# Mutating a nanobody against Pantoea pyridoxamine 5'-phosphate oxidase

The target is pyridoxamine 5'-phosphate oxidase from Pantoea.

Target sequence: MAHLPDAHLQAIWQKLTHAVSARSPFTLMQLASVAENAQPKIRTIVLRDFSLAPASLLFTTDVRSAKVQEMRDNPQVSLLGWDAENSFQLRLEGKAGCVDEGELRRTVWQKLRPAAQQLFYSPDSPGEILDDPDALRSGHASASLADPPENFALIRIMIERVESLDVSSEPHQRCEFLLQANGWTGRWLVP

Starting nanobody, numbered sequentially like the target: DVQLVESGGGLVQPGGSLRLSCAASGRTEIIYIMGWFRQAPGKAREFVVAINLFGLTVDAVSLEGRFTISRDNAKNTVYLQINSLRPEDTAVYYCASLPSRWWLLFRDPKNLDYWGQGTLVTVSS

Structure prediction before any mutation:
């Protein structure tokens, strides 16, 4: 069986790298987590950074959100990205965990827009029941502080499987990359 | 404990090309990301481009792809190819490095541990 060229996975890594520094369809990815009783949960996250060795990505969220507890109880997650212009789907699978590294956490916090920072100072927890939209309290004037608040969570996903589906032309191309002891192993899949 | 030495700067005409080099020595095993910043007279130091150990690159969008970085891991050296040079590219170009794998840390000059001395690029007719 022919081995996929390393260039294909490298191109996927470059797409993720581009997504953290410029506008990209992969800057906004859908994250699936597993709740109690194996219930699937999904929401959009913003990709904040990506690194290799090991392959991992970062996103930010509120400690009070259900996804944080879900990932603590079951770290297995899946991510989906769709590039409509190029008809290209990316799937990532791996394990999530909180990051405690102060310099990284502080730098990510400082790069957030002030409006995004203010969300972490809301007295209301994400997902809390609200009588109507006008009852929502906005963040406080402390959004420019250098240190992130206690509600700010930085999450790292350690990537273990990558799948791409290119349907921009025929034949459609679907491939899989699995992390193994000696690196990544790739193969073609039926689309 | 990491030293960075730039070379290749000089005077060049508009539309020309130039290749800068940055050689790392010392504890090079801790270097993951290397890259370039520049500082024009009277301006703040600005990010240009960076490359990691695996050949992945990030560049400043405003530079319109005229700046290409490459890396020779065996020589611990990065190269910056600058094409279609314009007078506004006149600046001191600095090589920098960081032991972190995270692009967000590299792009903020406050986080960078290691800097070269700089090499001057002058673009004039």
């Amino acid at each position: 069986m022919a081995h996929l060229p390393d260039a294909h996975l490298q191109a996927i890594w470059q797409k993720l790298t581009h997504a953290v520094s410029a506008r990209s369809p992969f800057t906004l990815m859908q994250l699936a987590s597993v709740a109690e009783n194996a219930q699937p949960k999904i929401r959009t996250i913003v990709l904040r950074d990506f690194s290799l060795a090991p392959a991992s990505l970062l996103f930010t969220t509120d400690v009070r959100s259900a996804k944080v507890q879900e990932m603590r109880d079951n770290p297995q997650v899946s991510l989906l990205g769709w590039d409509a212009e190029n008809s290209f789907q990316l799937r990532l699978e791996g394990k999530a965990g909180c990051v405690d590294e102060g310099e990284l956490r502080r730098t990510v916090w400082q790069k957030l827009r002030p409006a995004a920072q203010q969300l972490f100072y809301s007295p209301d927890s994400p997902g809390e029941i609200l009588d109507d939209p006008d009852a929502l309290r906005s963040g406080h004037a402390s959004a420019s502080l250098a240190d992130p608040p206690e509600n700010f969570a930085l999450i790292r996903i350690m990537i273990e499987r990558v799948e791409s589906l290119d349907v921009s032309s025929e034949p459609h191309q679907r491939c899989e990359f699995l992390l193994q002891a000696n690196g990544w192993t790739g193969r073609w899949l039926v689309p | 404990d990491v030293q960075l030495v730039e070379s290749g700067g000089g005077l060049v005409q508009p539309g020309g090309s130039l290749r800068l080099s940055c050689a790392a020595s010392g504890r090079t095993e801790i270097i993951y990301i290397m890259g370039w910043f520049r500082q024009a007279p009277g301006k703040a130091r600005e990010f240009v481009v960076a490359i990691n150990l695996f050949g992945l690159t990030v560049d400043a969008v405003s530079l319109e792809g005229r700046f290409t970085i490459s890396r020779d891991n065996a020589k611990n050296t990065v190269y910056l190819q600058i094409n279609s040079l314009r007078p506004e590219d006149t600046a001191v170009y600095y090589c920098a490095s960081l032991p972190s794998r995270w692009w967000l840390l590299f792009r903020d000059p406050k986080n960078l541990d290691y800097w070269g001395q700089g090499t001057l690029v002058t673009v004039s007719s």

All structures and changes in binding described here come from computation rather than measurement.

## 1. Glycine 55 to phenylalanine, arginine 101 to leucine

With glycine 55 to phenylalanine and arginine 101 to leucine, the binder's predicted hold on the target loosens sharply. In the starting design, our first reference, Gly55 in CDR2 grazes target Gln10 and Gln14. Arg101 in CDR3 rests against target Ser51 and hydrogen-bonds to it through its own backbone.

The mutant has no reliable docked structure. A phenyl ring may not fit where glycine sat, or leucine may suit its polar surroundings poorly; the pair cannot separate these explanations.

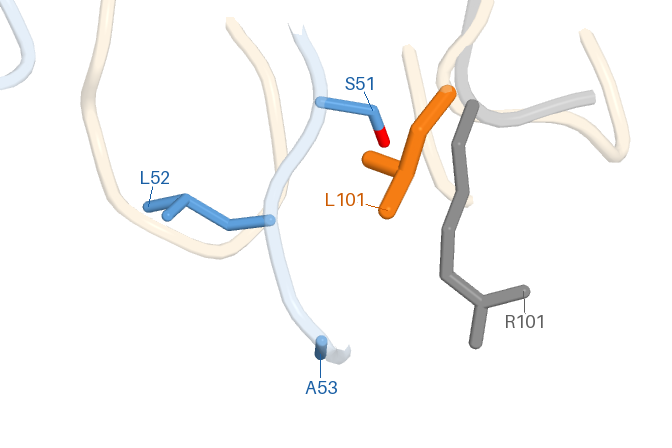
Arginine 101 to leucine, overlaid on the reference pose near target Ser51, Leu52 and Ala53, with the old side chain gray, the new one orange and target residues blue. In every panel, a dashed line is a polar contact in that particular model; the text counts only contacts that most of the models share.

## 2. Arginine 101 to histidine, tryptophan 103 to methionine

The binder bearing arginine 101 to histidine and tryptophan 103 to methionine is predicted to stick far less well than the reference. Trp103 in CDR3 normally lies against target Thr17 and Asp49, bonding to Asp49 through its backbone and to the backbone of Phe50 through its side chain.

Again, no dependable pose emerges. Methionine lacks tryptophan's flat ring and NH donor, a plausible cause, although His101 may contribute.

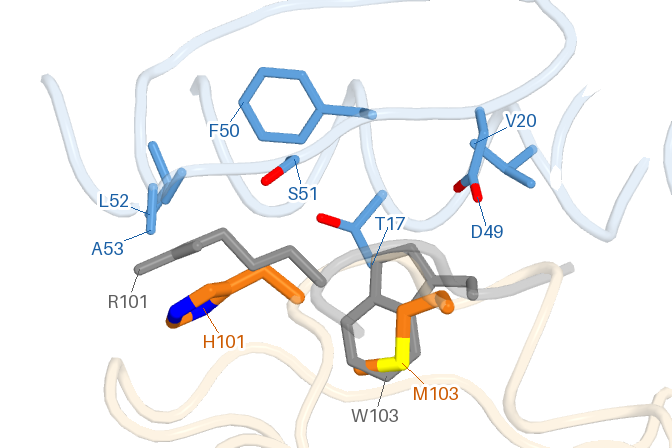
Arginine 101 to histidine and tryptophan 103 to methionine, with target Thr17, Asp49, Phe50 and Ser51.

## 3. Valine 58 to leucine

At first pass, valine 58 to leucine seems to help predicted binding. Val58 in CDR2 touches only Ser21, on a target helix. Leucine, one carbon longer, keeps that contact and reaches Thr17 a turn away, probably covering more of the helix face. This mutant becomes the reference.

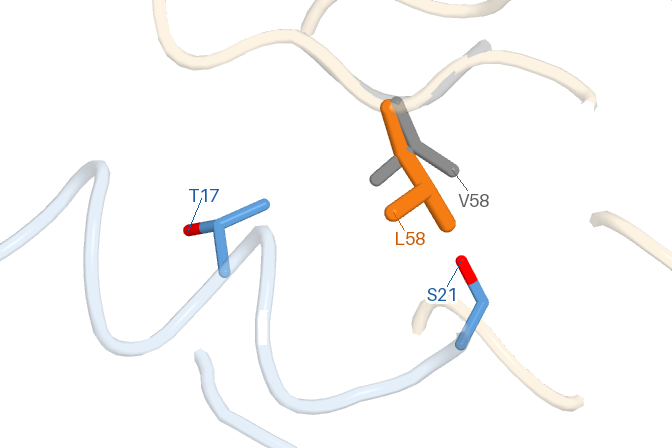
Valine 58 to leucine beside target Thr17 and Ser21.

## 4. Arginine 101 to glutamine

Predicted binding after arginine 101 to glutamine is about the same. In the new reference, Arg101 hydrogen-bonds to target Ser51, Ser56 and the backbone of Pro54, but lies near the like charge of target Arg156.

Neutral glutamine keeps a bond to Ser51 and engages Ala53 and its backbone instead. Binder Tyr32 loses its bond to the backbone of target Leu52. Relief of charge repulsion may offset the lost bonds. The reference keeps arginine.

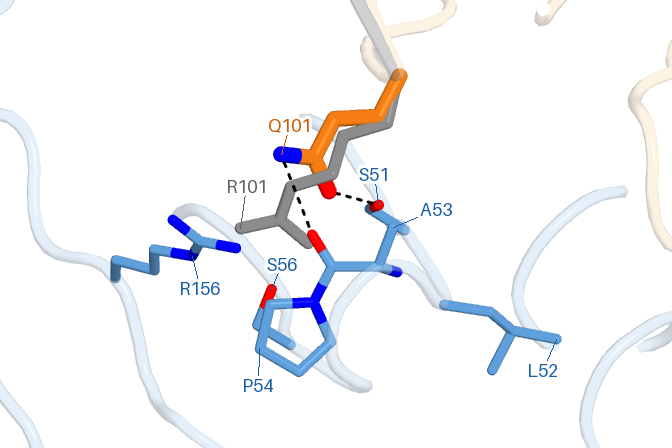
Arginine 101 to glutamine among target Ser51, Ala53, Pro54, Ser56 and Arg156.

## 5. Arginine 107 to tyrosine

Changing arginine 107 to tyrosine in the binder is expected to lower affinity greatly. Either side chain at this CDR3 position only brushes target Ser21, so direct contacts do not explain the result.

Elsewhere, binder Arg101 lets go of target Pro54 and bonds to Ser51 through its backbone instead of its side chain, while binder Leu58 gains target His18. The ring may disturb the loop indirectly. The mutation is discarded.

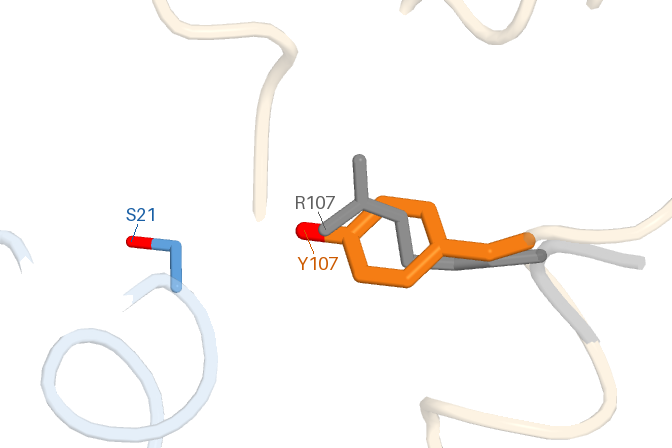
Arginine 107 to tyrosine near target Ser21.

## 6. Arginine 101 to alanine, lysine 110 to histidine

The binder is altered by arginine 101 to alanine and lysine 110 to histidine, and its modelled grip stays much as it was. Alanine gives up arginine's hydrogen bonds and only skims target Phe50, Ser51 and Ala53. Position 110 in CDR3 makes no lasting target contact with either residue.

Binder Tyr32 trades its bond to target Leu52 for contact with Ala53. As in mutant 4, the arginine side chain appears dispensable. Neither mutation is retained.

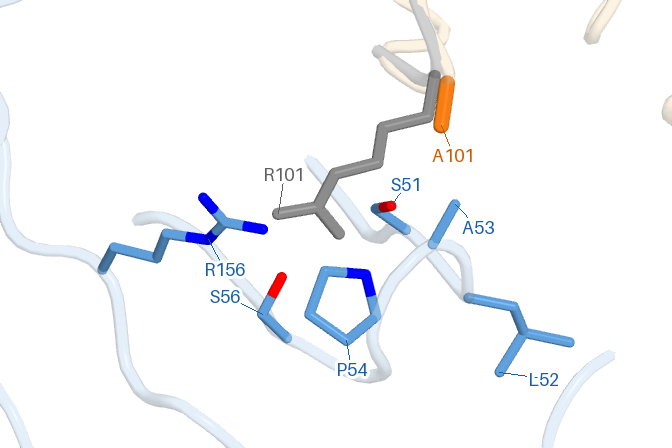
Arginine 101 to alanine near target Ser51, Ala53, Pro54 and Arg156.

## 7. Leucine 58 to serine

With leucine 58 to serine, the predicted hold on the target is essentially unchanged. Leucine's packing against target Thr17 and Ser21 gives way to a hydrogen bond with Ser21, and binder Trp103 loses contact with target Val20.

This partly polar helix face seems to accept either a longer nonpolar side chain or a small hydrogen-bonding one. Leu58 stays in the reference.

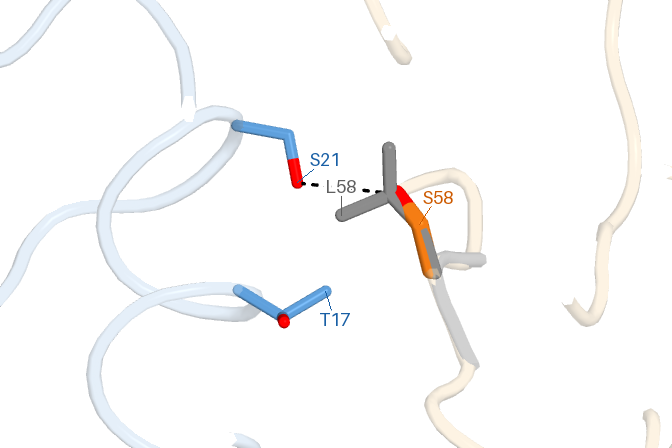
Leucine 58 to serine beside target Thr17 and Ser21.

## 8. Arginine 101 to asparagine, leucine 104 to phenylalanine

The binder bearing arginine 101 to asparagine and leucine 104 to phenylalanine is predicted to stick less well than the reference. Asn101 engages target Ser51 and Ala53 just as glutamine did in mutant 4.

Binder Leu104 in CDR3 lies against target Arg48 and Asp49. Phenylalanine preserves the backbone bond to Asp49 but leaves Arg48 for the helix carrying Thr107, Val108 and Lys111. Touching more residues need not mean fitting better. The ring is the likelier cause, though it is not tested alone, and both mutations are dropped.

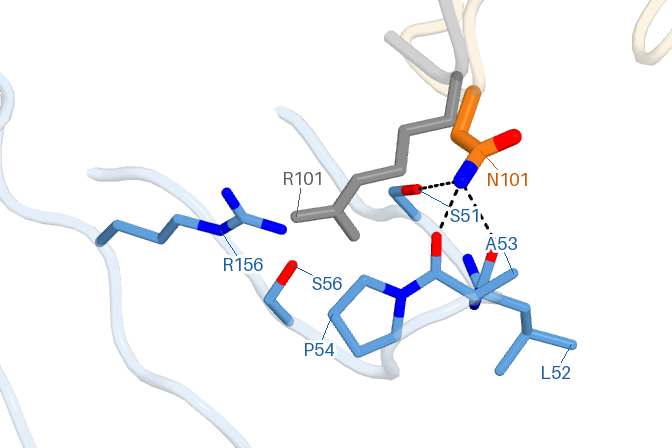
Arginine 101 to asparagine among target Ser51, Ala53, Pro54 and Arg156.

## 9. Leucine 105 to isoleucine, arginine 107 to glutamine

On first inspection, leucine 105 to isoleucine with arginine 107 to glutamine seems to help predicted binding. In CDR3, Ile105 keeps leucine's contacts with target Leu104 and Thr107 but loses Glu103. Gln107 grazes target Lys111 instead of Ser21, and binder Arg101 loses its bond to target Ser56.

These contacts offer no clear explanation. Isoleucine's branching could steady the loop, or removing a positive charge could ease the approach to Lys111. Both mutations enter the reference.

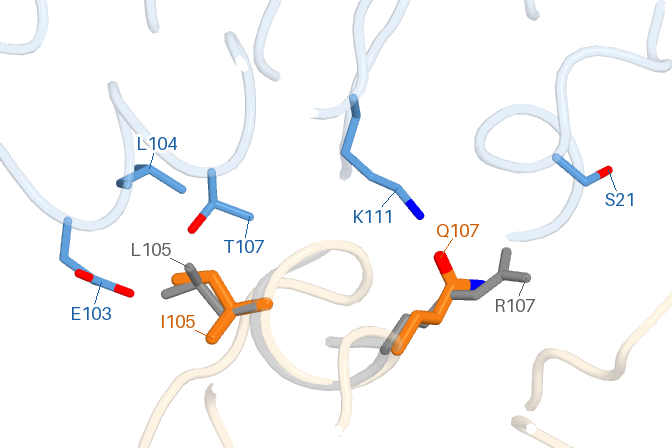
Leucine 105 to isoleucine and arginine 107 to glutamine, with target Ser21, Glu103, Leu104, Thr107 and Lys111.

## 10. Phenylalanine 54 to leucine, leucine 56 to phenylalanine

Predicted binding after phenylalanine 54 to leucine and leucine 56 to phenylalanine is much weaker. In the reference CDR2, Phe54 covers target Leu52 and Ala53 while its backbone bonds to Gln10. Leu56 nestles among target Trp13, Gln14 and Leu52.

The swap preserves overall hydrophobicity, yet the mutant cannot be placed with confidence. Shape probably matters at one or both sites, and the reference stands.

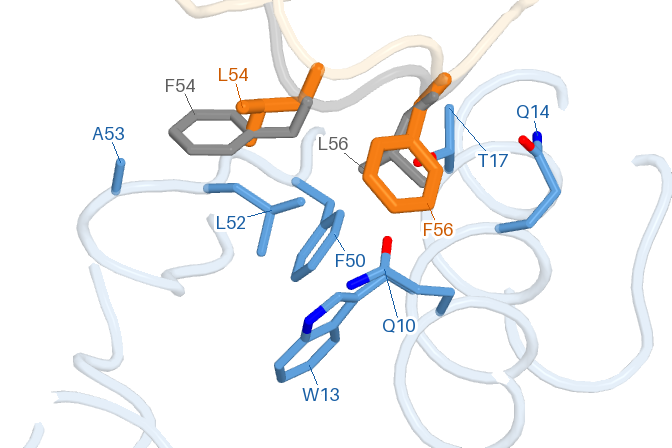
Phenylalanine 54 to leucine and leucine 56 to phenylalanine, with target Gln10, Trp13, Gln14, Leu52 and Ala53.

## 11. Tryptophan 102 to histidine, tryptophan 103 to lysine

Changing tryptophan 102 to histidine and tryptophan 103 to lysine is expected to lower affinity severely. Trp102 in CDR3 occupies a site formed by target Asp49, Phe50, Ser51, Ser56, Leu58, Leu104 and Arg156. Trp103 bridges the Asp49 strand and the helix bearing Thr17 and Val20.

No convincing complex is found. Histidine is smaller and lysine is flexible and charged, so the pair probably sacrifices much of the central packing. Both tryptophans are kept.

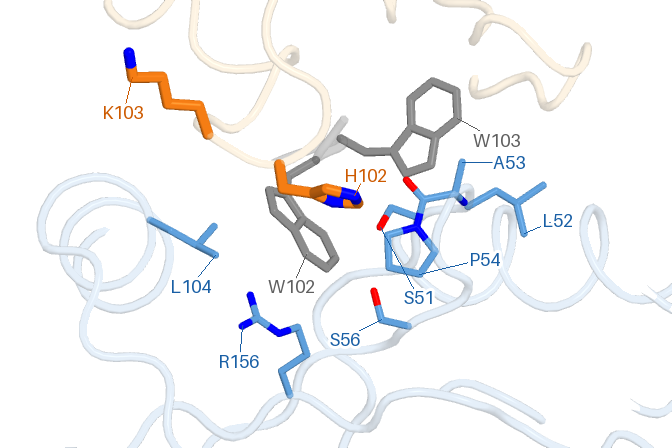
Tryptophan 102 to histidine and tryptophan 103 to lysine, overlaid on the reference pose near target Ser51, Ser56, Leu104 and Arg156.

## 12. Leucine 58 to glycine, leucine 104 to tyrosine

The binder is altered by leucine 58 to glycine and leucine 104 to tyrosine, which greatly loosens its modelled grip. Leu58 now rests on target Thr17 and Val20, whereas glycine hardly reaches the helix.

Tyr104, like Phe104 earlier, leaves target Arg48 for Val108 and Lys111, and it also bonds to the Lys111 backbone. Meanwhile binder Trp103 loses its packing against target Asp49 and its bond to Phe50. The larger ring may displace its neighbor, though Gly58 could share responsibility. Both mutations are rejected.

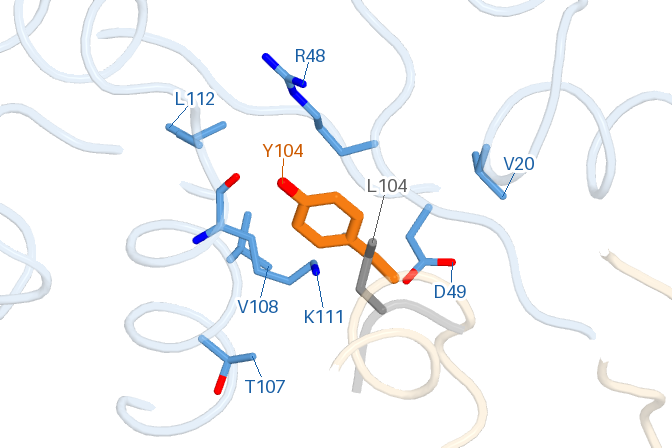
Leucine 104 to tyrosine among target Arg48, Asp49, Val108 and Lys111.

## 13. Leucine 98 to threonine, arginine 101 to glutamine

A first look at leucine 98 to threonine with arginine 101 to glutamine suggests improved predicted binding. Position 98 in CDR3 has no persistent target contact before or after. Arg101, in this reference, only touches target Ser51 and bonds to the Ala53 backbone. Glutamine keeps both interactions and adds hydrogen bonds to Ser51 and Arg156.

A neutral amide can accept a bond from Arg156, which another arginine would repel. Yet glutamine alone made little difference in mutant 4, so the gain may depend on Thr98 or on the mutations adopted since. This mutant becomes the reference.

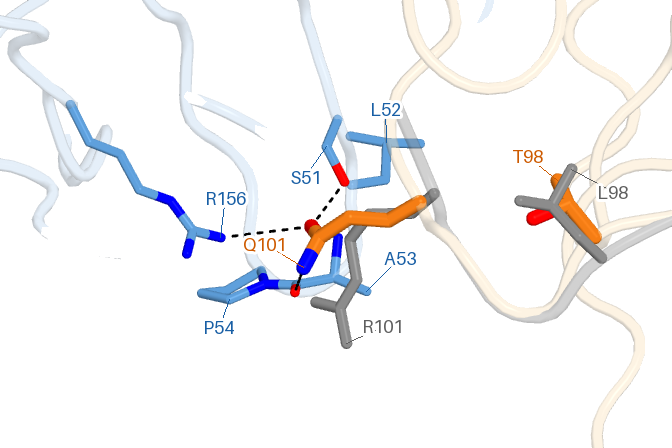
Arginine 101 to glutamine and leucine 98 to threonine, with target Ser51, Ala53 and Arg156.

## 14. Tryptophan 102 to aspartate

With tryptophan 102 to aspartate, the predicted hold loosens drastically, and no trustworthy pose remains. Aspartate might in principle pair with target Arg156, but it would also approach Asp49. It is probably too small and polar to replace the ring against target Phe50, Leu58 and Leu104. The reference is unchanged.

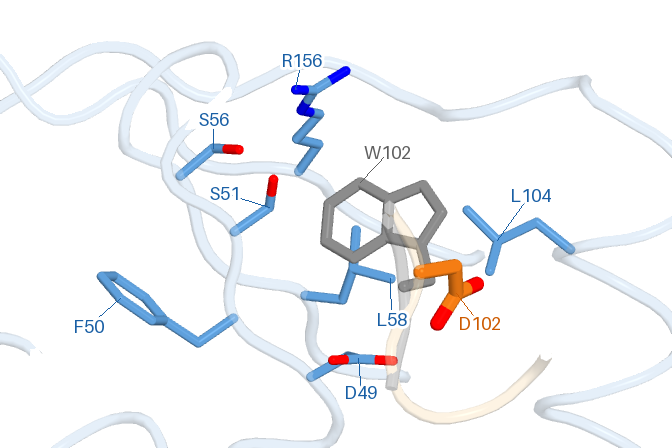
Tryptophan 102 to aspartate, overlaid on the reference pose among target Asp49, Phe50, Leu58, Leu104 and Arg156.

## 15. Tryptophan 102 to asparagine

The binder bearing tryptophan 102 to asparagine is predicted to stick far less well than the reference. Asn102 bonds to target Asp49 and touches target Leu104, but tryptophan's other contacts vanish. Neighboring Gln101 also loses its side-chain bond to target Ser51 and its packing there.

Since neutral asparagine fares badly too, lost ring surface probably matters more than aspartate's charge. Trp102 stays.

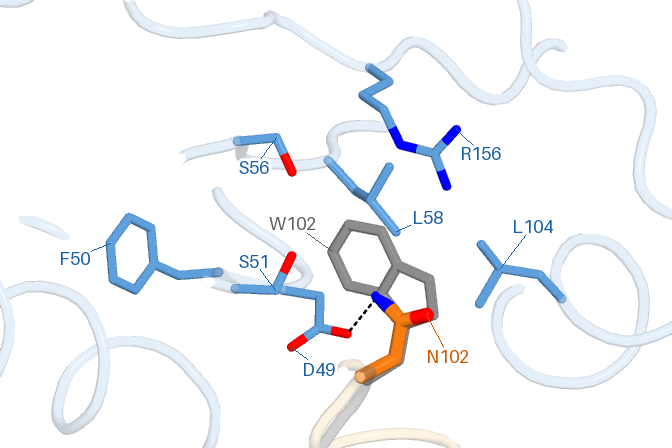
Tryptophan 102 to asparagine among target Asp49, Phe50, Leu58, Leu104 and Arg156.

## The resulting design

Mutant 13 is the best overall, with a confidently modelled interface and much stronger predicted binding than the starting design. It carries valine 58 to leucine, leucine 98 to threonine, arginine 101 to glutamine, leucine 105 to isoleucine and arginine 107 to glutamine.

Its sequence: DVQLVESGGGLVQPGGSLRLSCAASGRTEIIYIMGWFRQAPGKAREFVVAINLFGLTLDAVSLEGRFTISRDNAKNTVYLQINSLRPEDTAVYYCASTPSQWWLIFQDPKNLDYWGQGTLVTVSS

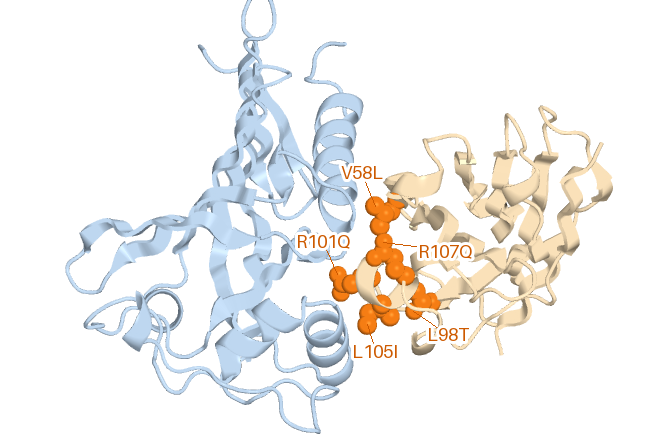
The final complex, with the target pale blue, the binder pale orange and side chains that differ from the start as orange spheres.

## What the target wants from a binder

The predictions favor a CDR3 built around two tryptophans. Trp102, the best-supported requirement, fills the site between the target's Asp49–Ser51 strand, Leu58, Leu104 and Arg156. Trp103 links that strand to target Thr17 and Val20. Beside them, the favored design has aliphatic residues at binder positions 104 and 105, and neutral glutamines at 101 and 107. Position 101 also tolerates arginine or alanine.

In CDR2, the predictions favor keeping Phe54 and Leu56 against target Leu52 and the Gln10–Gln14 helix, with leucine or serine rather than valine at binder position 58.

They argue against small polar residues at binder position 102 and tyrosine at 107. On the weaker evidence of paired mutations, they also discourage replacing Trp103, exchanging the residues at 54 and 56, or placing an aromatic ring at 55 or 104.